Mutating a nanobody against a Streptomyces peptidase inhibitor

The target is a peptidase inhibitor from Streptomyces abyssalis, or possibly one domain of it. The site is a patch of strands and adjoining loops offering aromatic rings, methionines, lysines and exposed backbone.

Target sequence: MPASAQAAPVSQSPAVKAQQAQPSADAAAKGYKRCPKGYFCLFTGKNGKGAMARFKRGAHDLGDFGMDNSATSVWNRTSKYVKVYRKTNYRGYMGYFSPGAGGTMKKADNKISSLKVAR

Starting nanobody: QVQLQESGGGSVQAGGSLKLSCAASGRDSSGLNMGWFRQAPGQDREFVATILWNGDTDYADSVKGRFTISRDNAKNTGYLQMNSLKPEDTAVYYCAAVRPSGPFLLDYIDYWGQGTQVTVSS

This is the structural model for those sequences.
Amino acid sequence: MPASAQAAPVSQSPAVKAQQAQPSADAAAKGYKRCPKGYFCLFTGKNGKGAMARFKRGAHDLGDFGMDNSATSVWNRTSKYVKVYRKTNYRGYMGYFSPGAGGTMKKADNKISSLKVAR
Amino acid sequence: QVQLQESGGGSVQAGGSLKLSCAASGRDSSGLNMGWFRQAPGQDREFVATILWNGDTDYADSVKGRFTISRDNAKNTGYLQMNSLKPEDTAVYYCAAVRPSGPFLLDYIDYWGQGTQVTVSS
């Protein structure tokens, strides 16, 4: 009975206030588990790797969080739909992430510039 | 598995109207969130409109007020009414669908139709 389960990551940087990017030390953190429940998270690497930023309400300009055209994977740990946009200030609507959805992007890779968590 | 069949494309003069249909069939074809993307020659496929299984809708900025997405859940069919068409709307229109837990984004579309051509002449 092969079981190759990797232990869930246990360490996380101190919680950052809503809509602030995680410190660069998060690049060493493990995977998607760094995303706190109730947040939408963006990651600069595939599969939840790299630097992370977390959002509770949204961001009109991801450059303010060090994520300008840098997001490669996402995880929506909110109970809400999250709308994503190719340009700042909620322009260039690209689509949405349903509650619980996420993964690595290819066509949208490094294309998201603003986002809203639906109310 | 799920198959999407578009219909209703064609040619029309600017200012005209067309109505696209997308029939979903196959196992697990009910309850999908549906929508449309389009692709003009030399451009990336772009979002047009989406309708969730509960009826909620969203639109690309360029089509708001002119296009209306709707659905008939009993027929597993989505519709895109396109009014006040402009030459810039000329593209292949693709029906797209995702399961309710799936993102509605180009990278994550679970099912695609084969596309239907819409041509708007000046």

All structures and binding outcomes here come from computational prediction, with nothing measured. Numbering runs sequentially along each chain and does not follow an antibody scheme.

At the start, the binder's CDR3 lies along target residues Met94 to Ala108, while CDR1, CDR2 and the framework meet target Tyr81, Lys83, Tyr93 and Tyr96. Each mutant is made from, and compared with, the best design so far, called the parent.

The first mutation is Tyr108Phe in CDR3. The tyrosine rests against target Phe97 and Met105 and hydrogen bonds to the backbone of Gly103 and Thr104. Predicted affinity increases, and this mutant becomes the parent. Phenylalanine touches the same residues without the hydrogen bonds, while binder Leu105 loses contact with target Val84. The ring probably does the useful work, and the hydroxyl may not have repaid the cost of leaving water.

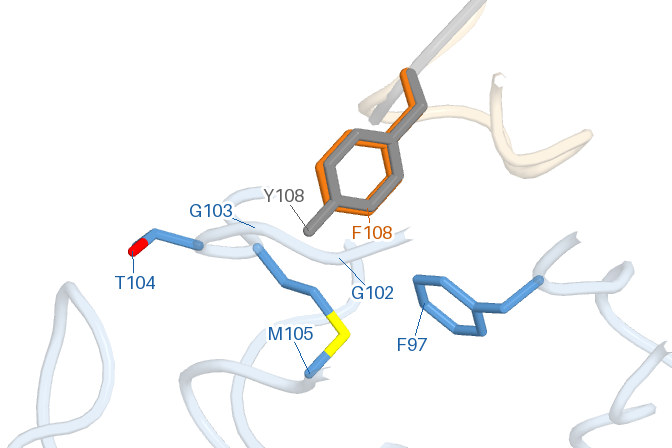
Tyr108Phe beside target Phe97, Gly103, Thr104 and Met105, with the old side chain gray, the new one orange and target residues blue. Each close-up shows one of several predicted models, with close polar atoms joined by dashes; a bond that most other predictions lack is treated as absent in the text.

Asp58Ser changes a CDR2 residue that forms a salt bridge with target Lys83 and leans on Tyr93. It is predicted to be neutral, so the parent stays. Serine keeps the Tyr93 contact but gives up the salt bridge, and a backbone hydrogen bond to target Ser98 passes from binder Pro100 to Ser101. In this parent, the charge pair appears dispensable.

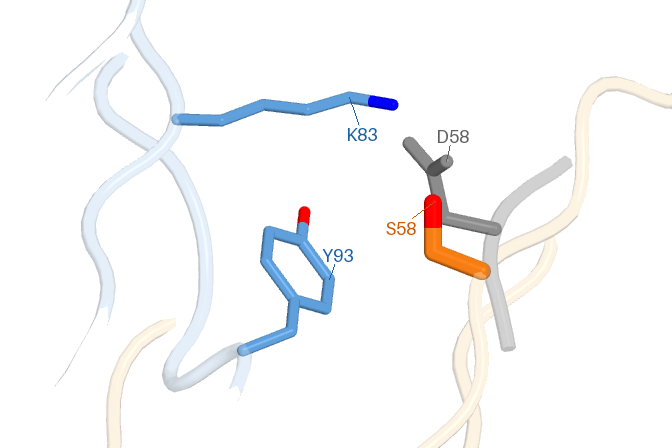
Asp58Ser with target Lys83 and Tyr93.

Next, Asn33His and Leu106Pro come together. Asn33 in CDR1 hydrogen bonds to target Tyr96, and Leu106 in CDR3 lies against target Lys107. The modelled interface improves, and both are carried forward. His33 bonds to target Tyr81 instead, while Pro106 only grazes Lys107. Binder Phe47 gains contact with target Met94, and binder Leu105 regains target Val84. Histidine may reach a better partner, or proline may stiffen the loop, but neither mutation can be credited separately.

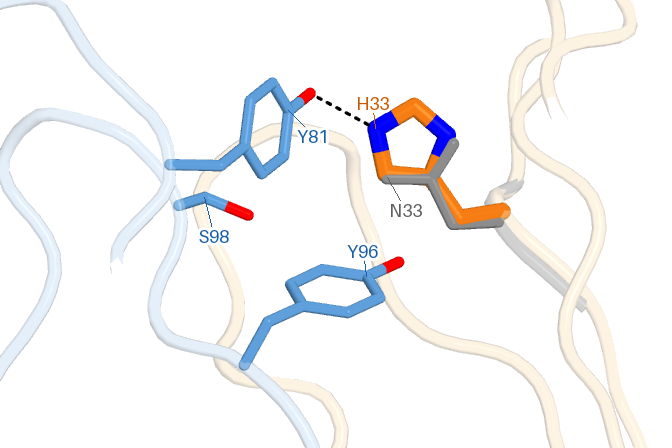
Asn33His with target Tyr81, Tyr96 and Ser98.

Thr57Ala alters a CDR2 residue with no lasting target contact. Predicted affinity is essentially unchanged, and threonine stays. Alanine does not engage the target either, which likely explains the indifference, although neighbouring Asp58 loses a hydrogen bond that it makes to target Tyr93 in the current parent.

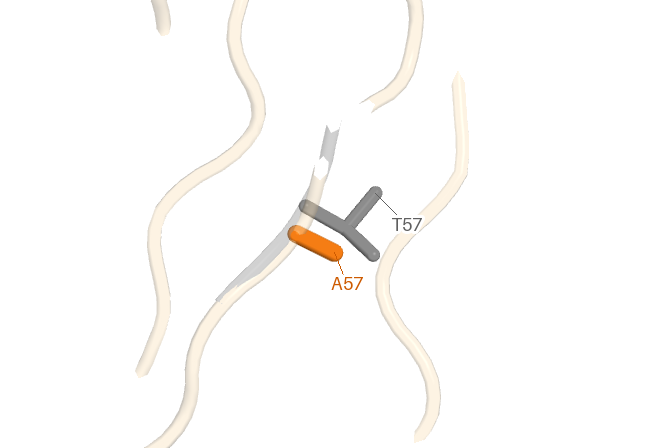
Thr57Ala, with no target residue near enough to draw.

Asp58Gln puts a longer, uncharged amide in place of that aspartate, which pairs with target Lys83 and both touches and hydrogen bonds to Tyr93. The predicted effect is negative, and the mutation is dropped. Glutamine preserves the Tyr93 interactions but loses the salt bridge. Since serine was tolerated earlier, charge alone is an incomplete explanation: the extra length or the changed parent may also matter.

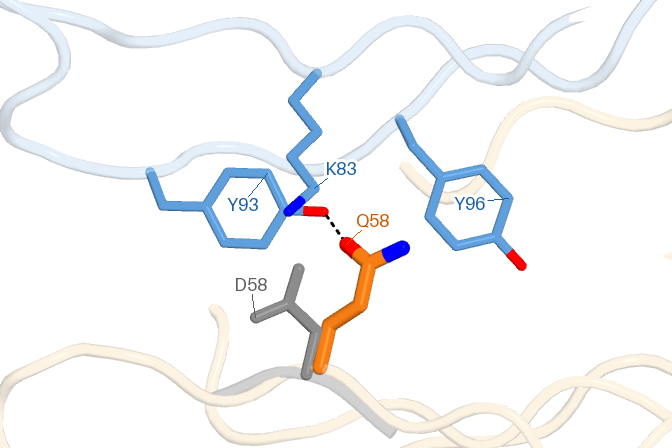
Asp58Gln with target Lys83, Tyr93 and Tyr96.

In CDR3, Pro103Ala replaces a proline that sits against target Phe97 and Ala101. Predicted affinity rises, giving a new parent. Alanine retains only the Phe97 contact, but adjacent Gly102 gains a backbone-to-backbone hydrogen bond with target Ser98, and framework Asp44 gains a salt bridge with target Lys111. Removing the proline ring plausibly lets the loop settle better against the target backbone.

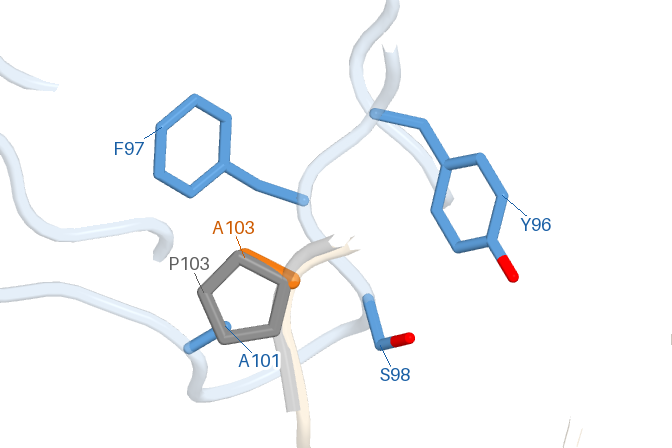
Pro103Ala with target Tyr96, Phe97, Ser98 and Ala101.

Ala103Ser then adds a hydroxyl to the small side chain touching target Phe97. It is predicted to be deleterious, so alanine remains. Serine keeps that contact and bonds to the backbone of target Ser98, and binder Pro106 settles against target Lys107. However, binder Thr50 leaves target Tyr96, and binder Asp58 and Pro100 lose their hydrogen bonds to target Tyr93 and Ser98, respectively. Satisfying the hydroxyl may shift the binder at a cost elsewhere.

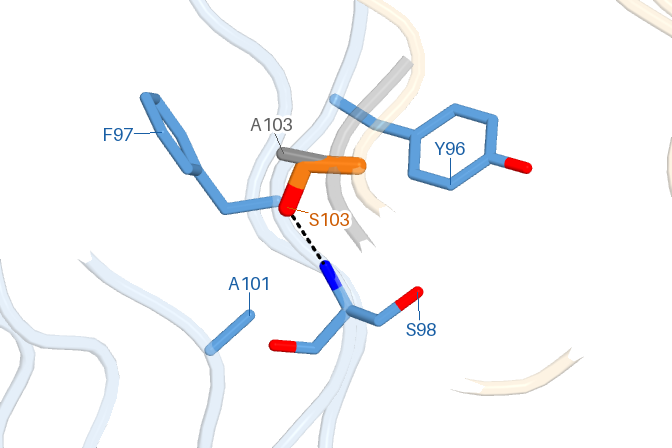
Ala103Ser with target Tyr96, Phe97, Ser98 and Ala101.

Ser101Gly removes a CDR3 side chain from a position that only brushes target Ser98 through Ala101. The predicted effect is neutral, and the parent is retained. Glycine makes similarly faint contact, and binder Pro100 loses its backbone bond to target Ser98. The serine side chain seems to contribute little.

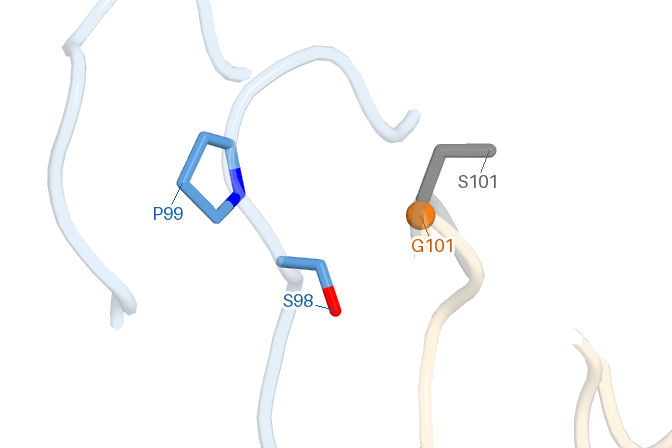
Ser101Gly with target Ser98 and Pro99.

Asp58Ile places a branched hydrocarbon where aspartate makes polar contacts with target Lys83 and Tyr93. Predicted affinity decreases, and aspartate stays. Isoleucine lies against target Tyr93 and Tyr96 but forms neither the salt bridge nor the hydrogen bond, and binder Phe47 loses target Met94. Added nonpolar bulk apparently cannot substitute for a short polar group here.

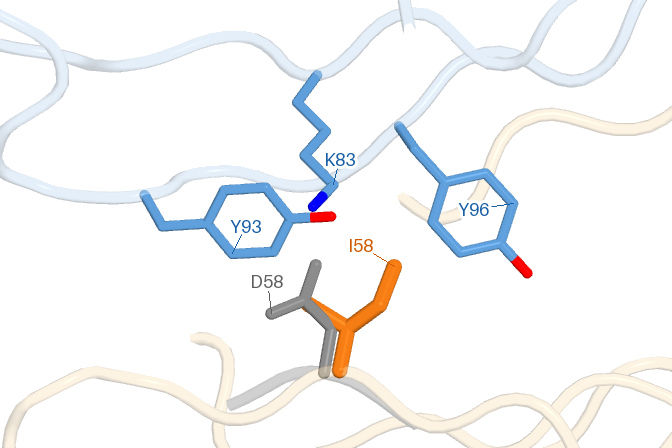
Asp58Ile with target Lys83, Tyr93 and Tyr96.

Phe104Gln changes a CDR3 residue that rests on target Tyr96 and pairs with it backbone to backbone. Predicted affinity falls sharply, and the mutant is discarded. Glutamine keeps both kinds of contact, and binder His33 now touches Tyr96 too. Yet binder Asp44, Phe47 and Thr50 lose target Lys111, Met94 and Tyr96, respectively. The aromatic ring likely provides a broad surface that also helps seat the rest of the binder.

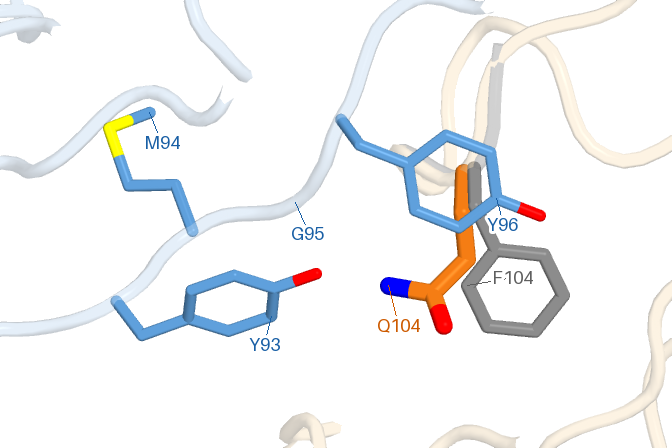
Phe104Gln with target Tyr93, Met94, Gly95 and Tyr96.

Next door, Leu105Glu replaces a leucine nestled among target Val84, Met94, Gly95, Tyr96 and Phe97. The modelled interface deteriorates greatly, so leucine is kept. Glutamate merely skims target Met94, Tyr96 and Ala108. Binder Phe47 loses target Met94, though Thr50 gains a hydrogen bond to target Tyr96. A carboxylate is costly to bury, which probably keeps it out of this hydrophobic patch.

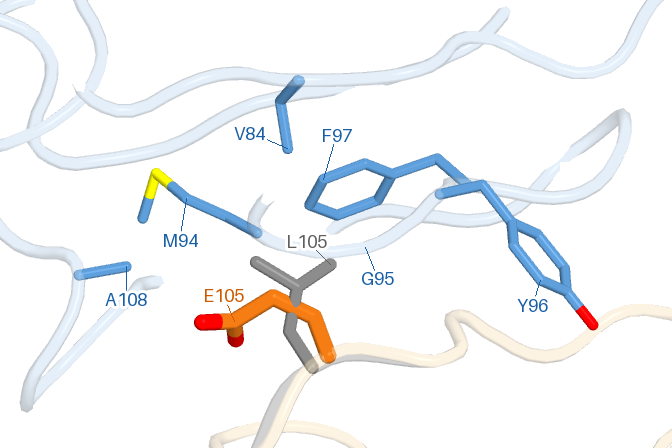
Leu105Glu with target Val84, Met94 through Phe97, and Ala108.

Asp107Gly removes a CDR3 side chain that lies along target Met105 to Lys107 and hydrogen bonds to the backbone of Lys106 to Ala108. Predicted affinity holds about level, and the parent stays. Those contacts vanish, but the glycine backbone bonds to target Asp109. Binder Phe108 trades target Thr104 for Asp109, while target Tyr96 gains a bond from binder Thr50 and loses contact with binder Leu105. The new interactions may offset the losses.

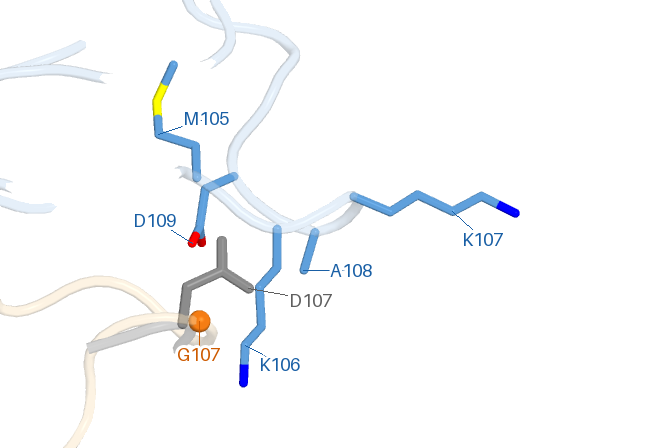
Asp107Gly with target Met105 through Asp109.

Phe104Asp puts a short acid in place of the ring lying on target Tyr96. It is predicted to be strongly deleterious and is not kept. No reliable bound arrangement emerges, so there are no new contacts to interpret. Together with the glutamine result, this suggests a need for a large nonpolar side chain.

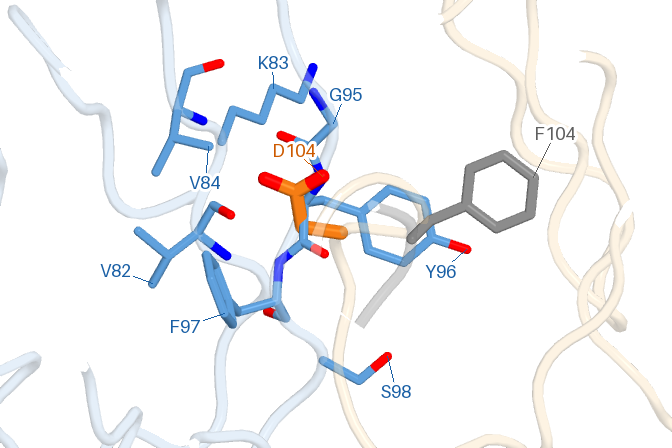
Phe104Asp laid onto the parent's pose, with target Val82 to Val84 and Gly95 to Ser98.

Asp58Glu lengthens the acid that engages target Lys83 and Tyr93 by one methylene. Predicted affinity falls, and the parent is unchanged. Glutamate keeps the salt bridge and touches both residues, but the Tyr93 hydrogen bond goes, as does the bridge from binder Asp44 to target Lys111. Size seems to matter at this position, since every larger replacement fared worse and only small serine, in an earlier parent, was tolerated.

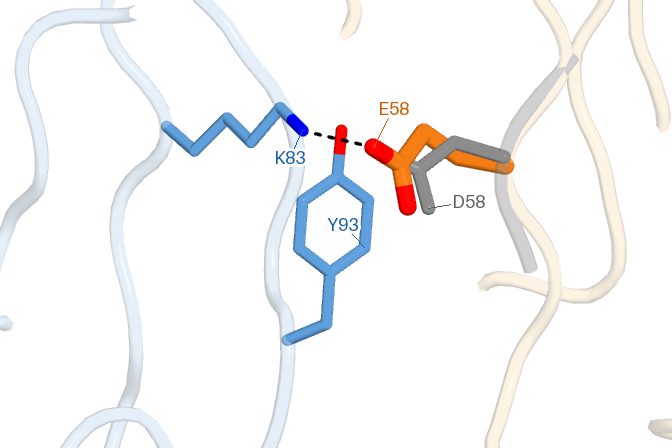
Asp58Glu with target Lys83 and Tyr93.

His33Val and Ala103Phe are made together, changing the histidine bonded to target Tyr81 and the alanine touching target Phe97. The predicted effect is strongly negative, and neither is adopted. The complex cannot be modelled with confidence. Valine cannot make histidine's hydrogen bond, and phenylalanine may crowd the target surface, but either or both could be responsible.

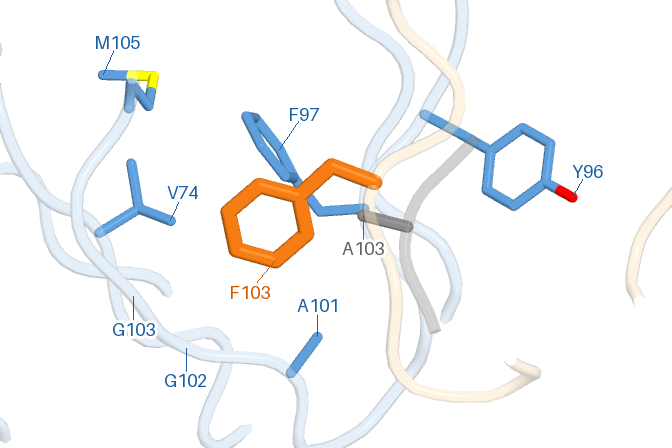
Ala103Phe with nearby target residues including Tyr96, Phe97, Ala101 and Met105.

The best design overall carries Asn33His, Pro103Ala, Leu106Pro and Tyr108Phe. It is predicted to bind far better than the starting nanobody, and its interface is modelled with confidence.

Final nanobody: QVQLQESGGGSVQAGGSLKLSCAASGRDSSGLHMGWFRQAPGQDREFVATILWNGDTDYADSVKGRFTISRDNAKNTGYLQMNSLKPEDTAVYYCAAVRPSGAFLPDFIDYWGQGTQVTVSS

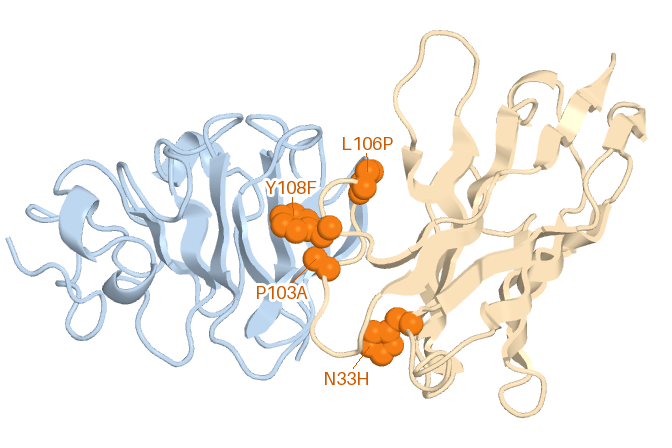
The final complex, with the target pale blue, the binder pale orange and side chains that differ from the start as orange spheres.

Against this target, the predictions favor a CDR3 that pairs its backbone with target Tyr96 and Ser98 and covers the neighbouring surface with nonpolar side chains. That means an aromatic ring at binder position 104 against target Tyr96, leucine at 105 in the patch around target Val84 and Met94, and phenylalanine over tyrosine at 108 against target Phe97 and Met105. At binder position 103, alanine is preferred to proline or serine.

Around that core, the predictions favor a short aspartate at binder position 58 facing target Lys83 and Tyr93, along with binder His33 and Pro106, which are supported only as a pair. Binder positions 57, 101 and 107 each tolerate a smaller residue without predicted gain. The changes to avoid are larger side chains at 58, the combination of Val33 with Phe103 and, above all, polar or acidic replacements at 104 and an acid at 105.